# Substitutions in a minibinder designed against a ribonuclease P protein

The target was the ribonuclease P protein component from Bacteria candidate phyla.

Target sequence: MAKPVVDPLDSVMRRGRRVHRPGFSVYWLPLTVPLAPRIVVGQKVDKRATVRNLIRRRIRSVLSQAHLRGVGLVVVGRKPILELTFQQLKADLGRILQQIK

Starting binder sequence: SLEEVLIELFYMVLDAYIMNLPDSVIVSMMENIIEMNGEKLLAKEILEELAESVVKMQEKPNPTDEEEEEVAREVAEEIVRELQ

The predicted pose of the binder on its target:
């Protein structure tokens, strides 16, 4: 079965632009193929799945409001994200997303 | 500056460890950053220098953003001193 197709997510991580902020990083790359945003909040951030899912939901909420098109996007959570309120995350991540447009 | 490049590498390696990316992928990402900034660093050796600090950061239960920045700066400064 031919899956030698380059994974667009790998392209975003290897060649994308990077922005590092307290609590999260954003990787992005213009792409011609549709790619749903990837949100990474792994067990190394928090062992509790309920916490990780809450953080993922918060990040997804901010991403959905940005209406990004034509870009591959990966957001990686780090442990300090646990200290951000939703309003702080929305403000910080939203500012970055405006620059991507 | 070389220090700024090393700080960026620290954060990228930290993200890569959170994502559980294999070392070969991490080295490739590092090589791209190093080349784009016109530096002459050996990615594998720099990964070896960064790895202990990155793993220790991942083991901290509740690091603040200031703690991450301090570790990133400290390890970058140490590597700069070693290269002199």
């Amino acid at each position: 079965m031919a899956k030698p197709v380059v994974d667009p997510l790998d392209s975003v991580m290897r060649r994308g632009r990077r922005v590092h902020r307290p609590g999260f990083s954003v990787y992005w790359l213009p792409l011609t193929v549709p790619l749903a945003p990837r949100i990474v909040v792994g067990q190394k951030v928090d062992k509790r799945a309920t916490v990780r899912n809450l953080i993922r939901r918060r990040i997804r909420s901010v991403l959905s409001q940005a209406h990004l098109r034509g870009v591959g996007l990966v957001v990686v959570g780090r442990k300090p994200i646990l200290e951000l309120t939703f309003q702080q995350l929305k403000a910080d991540l939203g500012r970055i997303l405006q620059q991507i447009k | 500056s070389l220090e700024e490049v090393l700080i960026e590498l620290f954060y990228m390696v930290l993200d890569a460890y959170i994502m559980n990316l294999p070392d070969s992928v991490i080295v490739s990402m590092m090589e791209n950053i190093i080349e784009m900034n016109g530096e002459k660093l050996l990615a594998k050796e720099i990964l070896e220098e960064l790895a202990e600090s990155v793993v220790k950061m991942q083991e901290k239960p509740n690091p603040t953003d200031e703690e991450e920045e301090e570790v990133a700066r400290e390890v970058a400064e140490e590597i700069v001193r070693e290269l002199q």

All structures and binding outcomes described here were computed predictions, not experimental measurements.

## 1. E8R and Y11I

Combining E8R and Y11I in the binder's first helix was predicted to be strongly damaging relative to the starting design, the initial reference. Binder Glu8 had formed a salt bridge with target Arg18, while binder Tyr11 had rested against target His20 and Arg78. The variant could not be placed reliably on the target. Arginine probably brought like charges together, and isoleucine lacked tyrosine's broad ring, but their effects could not be separated.

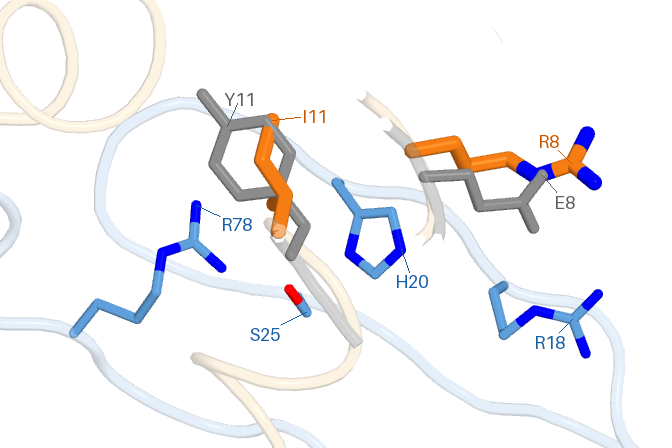
E8R and Y11I laid onto the reference pose near target Arg18, His20, Ser25 and Arg78, with old side chains in gray, new ones in orange and target residues in blue. Throughout, dashed lines are the polar contacts of just the one model drawn; the text follows the consensus of the predictions, so the two can differ.

## 2. L14F and E59Q

The variant carrying L14F and E59Q was also predicted to be severely damaging, and its binding position was uncertain. In the reference, Leu14 of the first helix lay against target Arg78, whereas Glu59 of the third helix only grazed target Lys79. A rigid phenyl ring may have crowded Arg78, and glutamine removed a negative charge near a lysine. Either could have contributed.

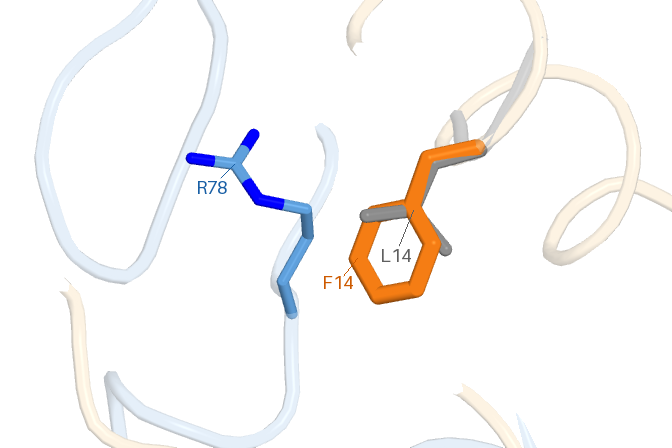
L14F laid onto the reference pose beside target Arg78.

## 3. E8R and K60R

Pairing E8R with the loop substitution K60R was predicted to be damaging, though less so than the preceding variants. No dependable pose emerged. Binder Lys60 had hydrogen-bonded to target Lys79 through its backbone, which arginine could in principle also do. Suspicion therefore fell more on replacing binder Glu8, the partner of target Arg18, although that substitution was not tested alone.

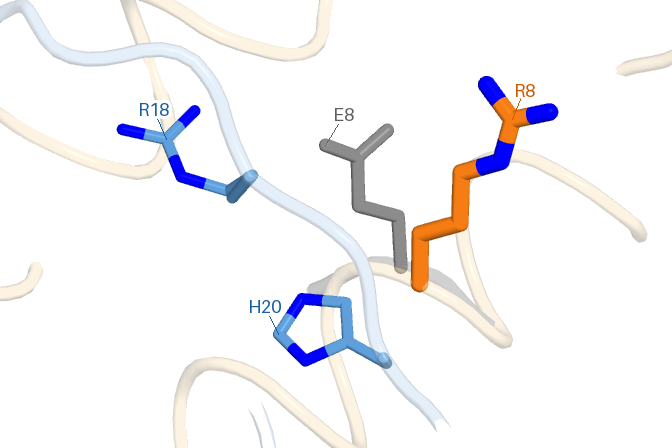
E8R beside target Arg18 and His20.

## 4. E8S and I33G

A large loss was predicted for E8S with I33G, making this a strongly damaging pair. Both binder positions had engaged target Arg18, Glu8 through charge and Ile33, from the second helix, through nonpolar contact. The variant had no well-defined placement. Serine was short and neutral, and glycine offered no side chain and tends to destabilize helices, so the hold on Arg18 was plausibly weakened from both sides.

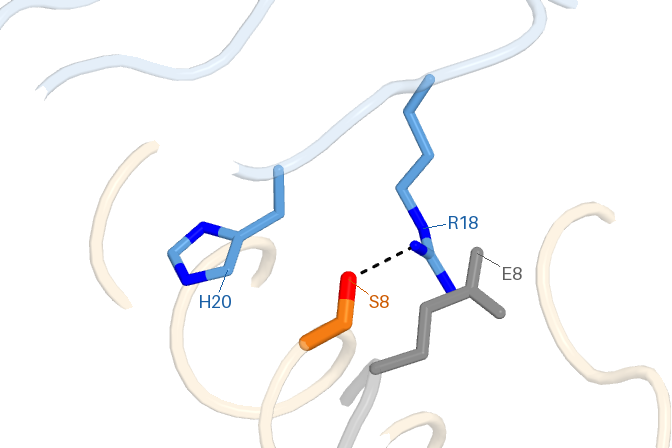
E8S near target Arg18 and His20.

## 5. D15L and E68D

Together, D15L and E68D were predicted to be highly damaging. Asp15, in the binder's first helix, had hydrogen-bonded to target His20, Ser25 and Tyr27, lain against Tyr27 and Val76, and formed a salt bridge with Arg78. Binder Glu68, in the fourth helix, had also paired with Arg78 and touched target Pro80. The new pose was unreliable. Leucine could supply none of those polar bonds, and a shorter acid at position 68 may have fallen short of the arginine.

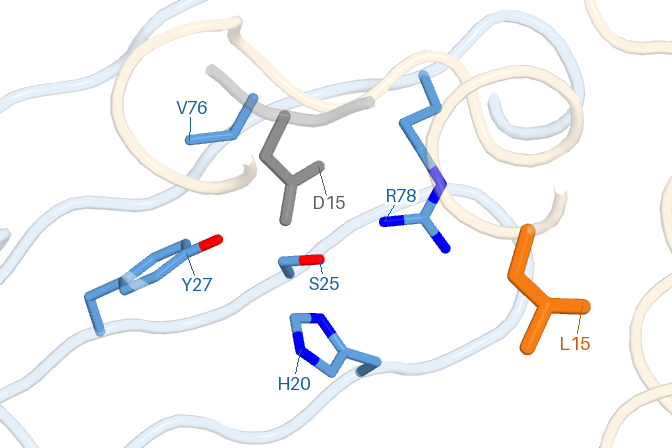
D15L laid onto the reference pose among target His20, Ser25, Tyr27, Val76 and Arg78.

## 6. M19L

On its own, M19L was predicted to be strongly damaging. Met19, at the end of the binder's first helix, had nestled against a hydrophobic patch formed by target Met13, Val40 and Val76. Although leucine was similarly nonpolar, the variant found no convincing pose. The patch therefore appeared to select for shape, with the flexible, unbranched methionine fitting where a branched side chain did not.

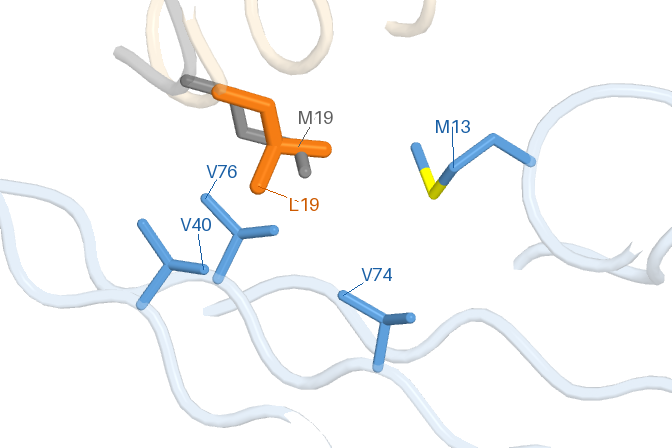
M19L near target Met13, Val40, Val74 and Val76.

## 7. S28L

The single substitution S28L was likewise predicted to be very damaging, leaving the binder's placement unresolved. Ser28, in the binder's second helix, had hydrogen-bonded to Arg14 on a target helix. Leucine removed the hydroxyl and added bulk, which suggested that this position needed a hydrogen-bonding group, a small side chain, or both.

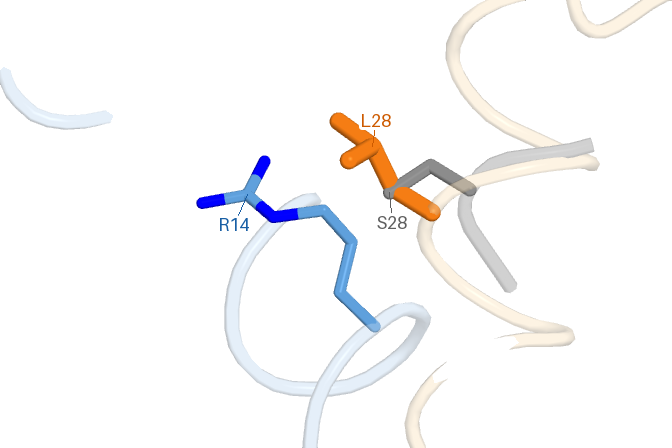
S28L beside target Arg14.

## 8. N32V and Q58M

Introducing N32V with Q58M was predicted to be severely damaging. Asn32 of the binder's second helix had hydrogen-bonded to the backbone of target Arg14. Gln58 of its third helix had lain against target Lys44 and bonded to Lys79 through its own backbone. No trustworthy pose was obtained. Valine could not replace the asparagine's side-chain bond and suits helices poorly, but a contribution from methionine could not be excluded.

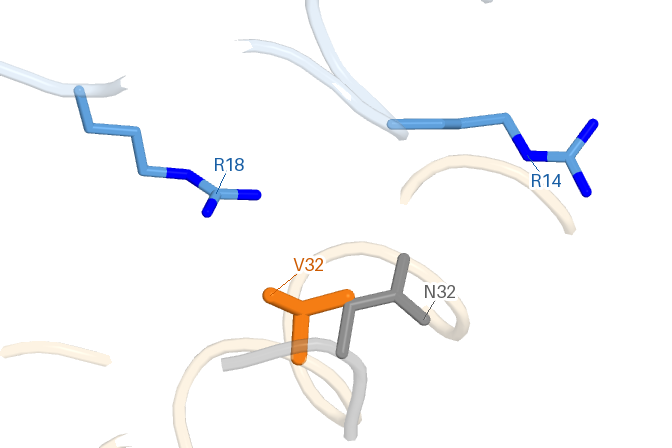
N32V near target Arg14 and Arg18.

## 9. V25E and P61E

The acidic pair V25E and P61E was predicted to be strongly damaging, with no clear binding position. Val25 of the binder's second helix had leaned on target Arg14, and Pro61, in a binder loop, had just brushed target Lys79. Placing acids near these basic residues evidently did not suffice. Loss of valine's nonpolar contact or of proline's restraint on the loop may have outweighed any attraction.

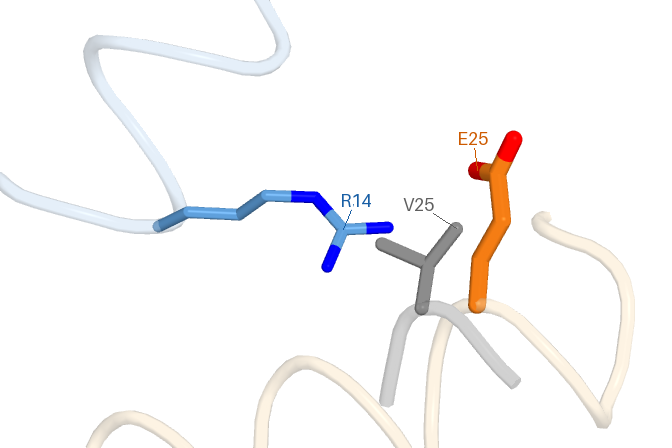
V25E beside target Arg14.

## 10. D15K and Y17M

Substituting D15K and Y17M in the first helix was predicted to be highly damaging, and the complex was again poorly defined. Lysine put a long, positive side chain where binder Asp15 had paired with target Arg78 and bonded to the neighboring strands. Binder Tyr17 had hydrogen-bonded to target Lys44 through its backbone, which methionine retained. Disruption at position 15 seemed the likelier cause, although it was not isolated.

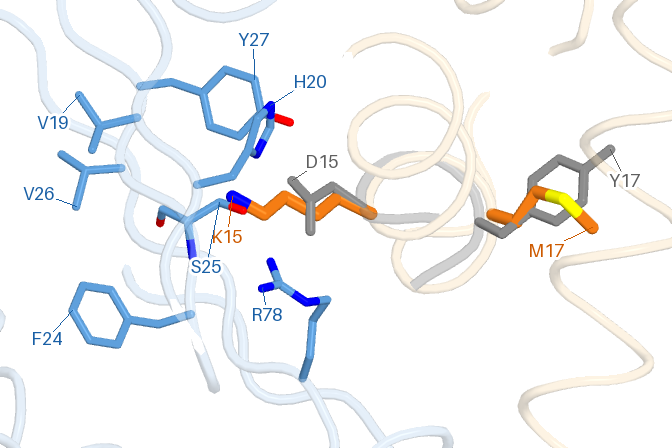
D15K and Y17M laid onto the reference pose, with target residues including His20, Ser25, Tyr27 and Arg78.

## 11. D15E

D15E alone was predicted to be strongly damaging. Glutamate preserved the binder's negative charge and added only a methylene group, yet no reliable pose remained. The bonds from binder Asp15 to target His20, Ser25, Tyr27 and Arg78 thus appeared to depend on exact placement of the carboxylate.

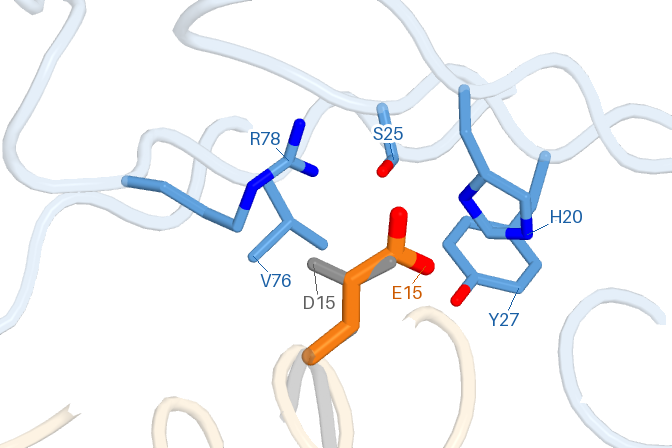
D15E laid onto the reference pose among target His20, Ser25, Tyr27, Val76 and Arg78.

## 12. P63V

The loop substitution P63V was predicted to be strongly advantageous, and this variant became the reference. Binder Val63 lay against target Lys79, as proline had, while the adjacent binder Thr64 gained contact with target Glu83. Removing the proline ring may have let the loop settle against this target helix while keeping a nonpolar surface beside the lysine. The modest change in contacts only partly explained so large a gain.

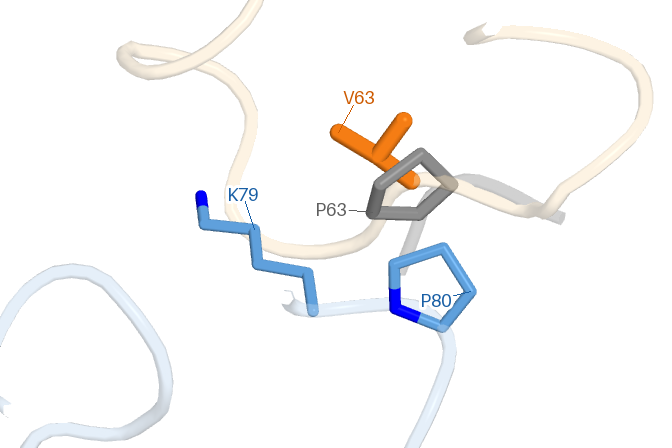
P63V near target Lys79 and Pro80.

## 13. D15S and E68Y

Against the new reference, D15S with E68Y was predicted to be severely damaging. Both binder acids that had formed salt bridges with target Arg78 became neutral, and the variant lacked a credible pose. Serine could probably not reproduce the aspartate's hydrogen-bond network, and tyrosine added bulk where glutamate had met target Pro80. Their separate effects remained unknown.

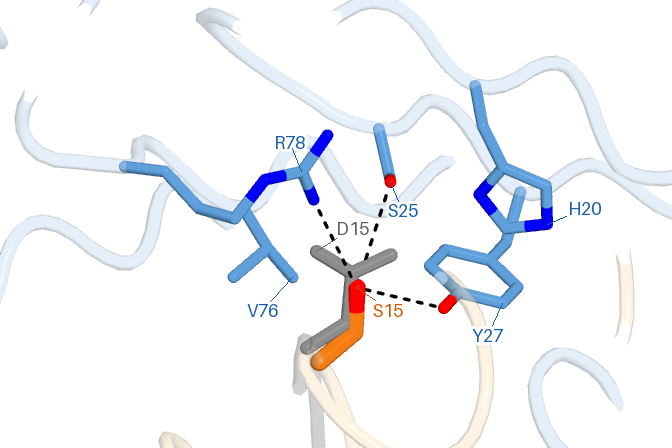
D15S among target His20, Ser25, Tyr27, Val76 and Arg78.

## 14. E8D

Shortening the acid through E8D was predicted to be strongly damaging. Binder Asp8 kept the salt bridge with target Arg18 and gained a hydrogen bond to target His20, but binder Asp15 lost its own bond to that histidine. The shorter side chain may have competed for His20 and disturbed the network around Asp15. Position 8 thus seemed to need glutamate's length as well as its charge.

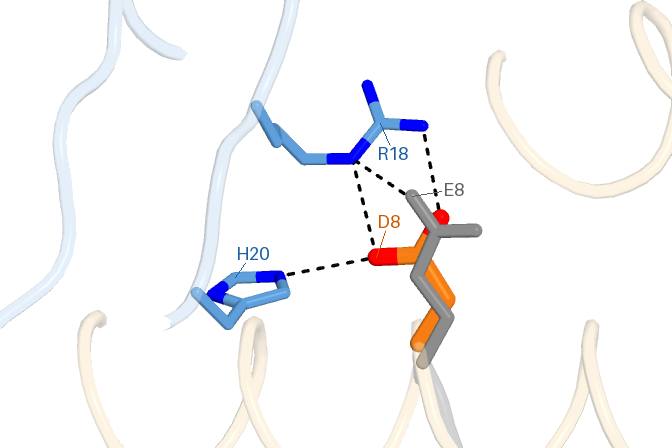
E8D beside target Arg18 and His20.

## 15. V63A and E68Q

The combination of V63A and E68Q was predicted to be highly damaging. Binder Ala63 only skimmed target Lys79, Pro80 and Glu83, whereas valine had sat firmly against Lys79. Binder Gln68 still touched Pro80 but exchanged the Arg78 salt bridge for a hydrogen bond to the backbone of target Pro22. Elsewhere, binder Asp15 and Asn20 lost hydrogen bonds to target His20 and Lys44, respectively, and binder Val25 lost contact with target Arg14. These distant losses suggested a shift across the interface, which could not be assigned to either substitution.

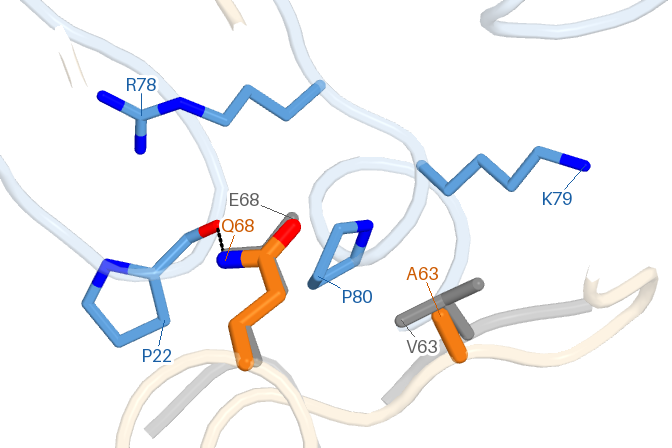
V63A and E68Q near target Pro22, Arg78, Lys79 and Pro80.

## 16. Y17F and M36E

Adding Y17F and M36E to the P63V reference was predicted to be advantageous, and both were retained. Binder Phe17 kept tyrosine's backbone hydrogen bond and close contact with target Lys44, so the hydroxyl appeared dispensable. In the binder's second helix, Met36 had scarcely reached target Arg18, whereas Glu36 formed a salt bridge with it alongside Glu8. That added charge pair was a plausible source of the gain, but neither substitution was tested alone.

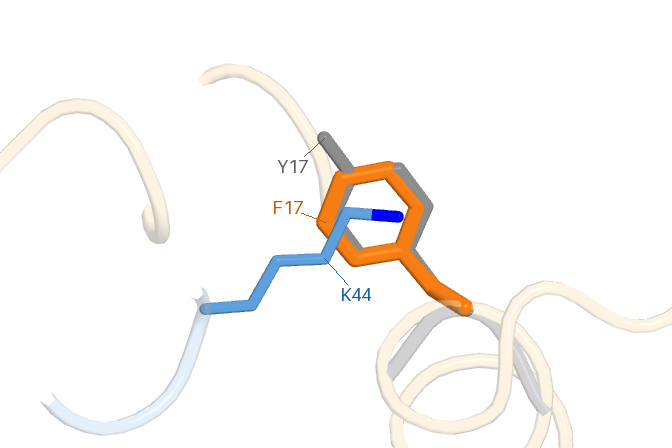
Y17F beside target Lys44.

## Final design and preferences of the target

The best design carried Y17F, M36E and P63V and was predicted to be far better than the starting binder, with a confidently modelled interface.

Final binder sequence: SLEEVLIELFYMVLDAFIMNLPDSVIVSMMENIIEENGEKLLAKEILEELAESVVKMQEKPNVTDEEEEEVAREVAEEIVRELQ

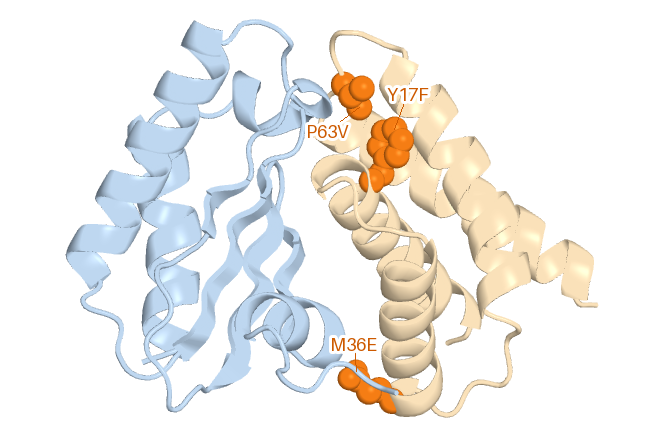
The final complex, with the target in pale blue, the binder in pale orange and side chains that differ from the start as orange spheres.

The predictions favored precisely placed acids facing the target's arginines. Binder Asp15 tied target His20, Ser25 and Tyr27 to Arg78, which was also flanked by binder Tyr11, Leu14, Ile18 and Glu68. Target Arg18 was met by binder Glu8 and Glu36, with Ile33 as a nonpolar neighbor.

Elsewhere, the favored binder residues were flexible Met19 against target Met13, Val40, Val74 and Val76, and small, polar Ser28 with Asn32 and nonpolar Val25 around target Arg14. The best design also had an aromatic ring at binder position 17 beside target Lys44, and valine, favored over proline, at position 63 beside target Lys79.

The predictions argued against changing the length of the acids at binder positions 8 and 15, or placing leucine at 19 or 28. Reversing or removing the charge at 8 or 15, and replacing Glu68, were also disfavored, although that evidence came only from paired substitutions.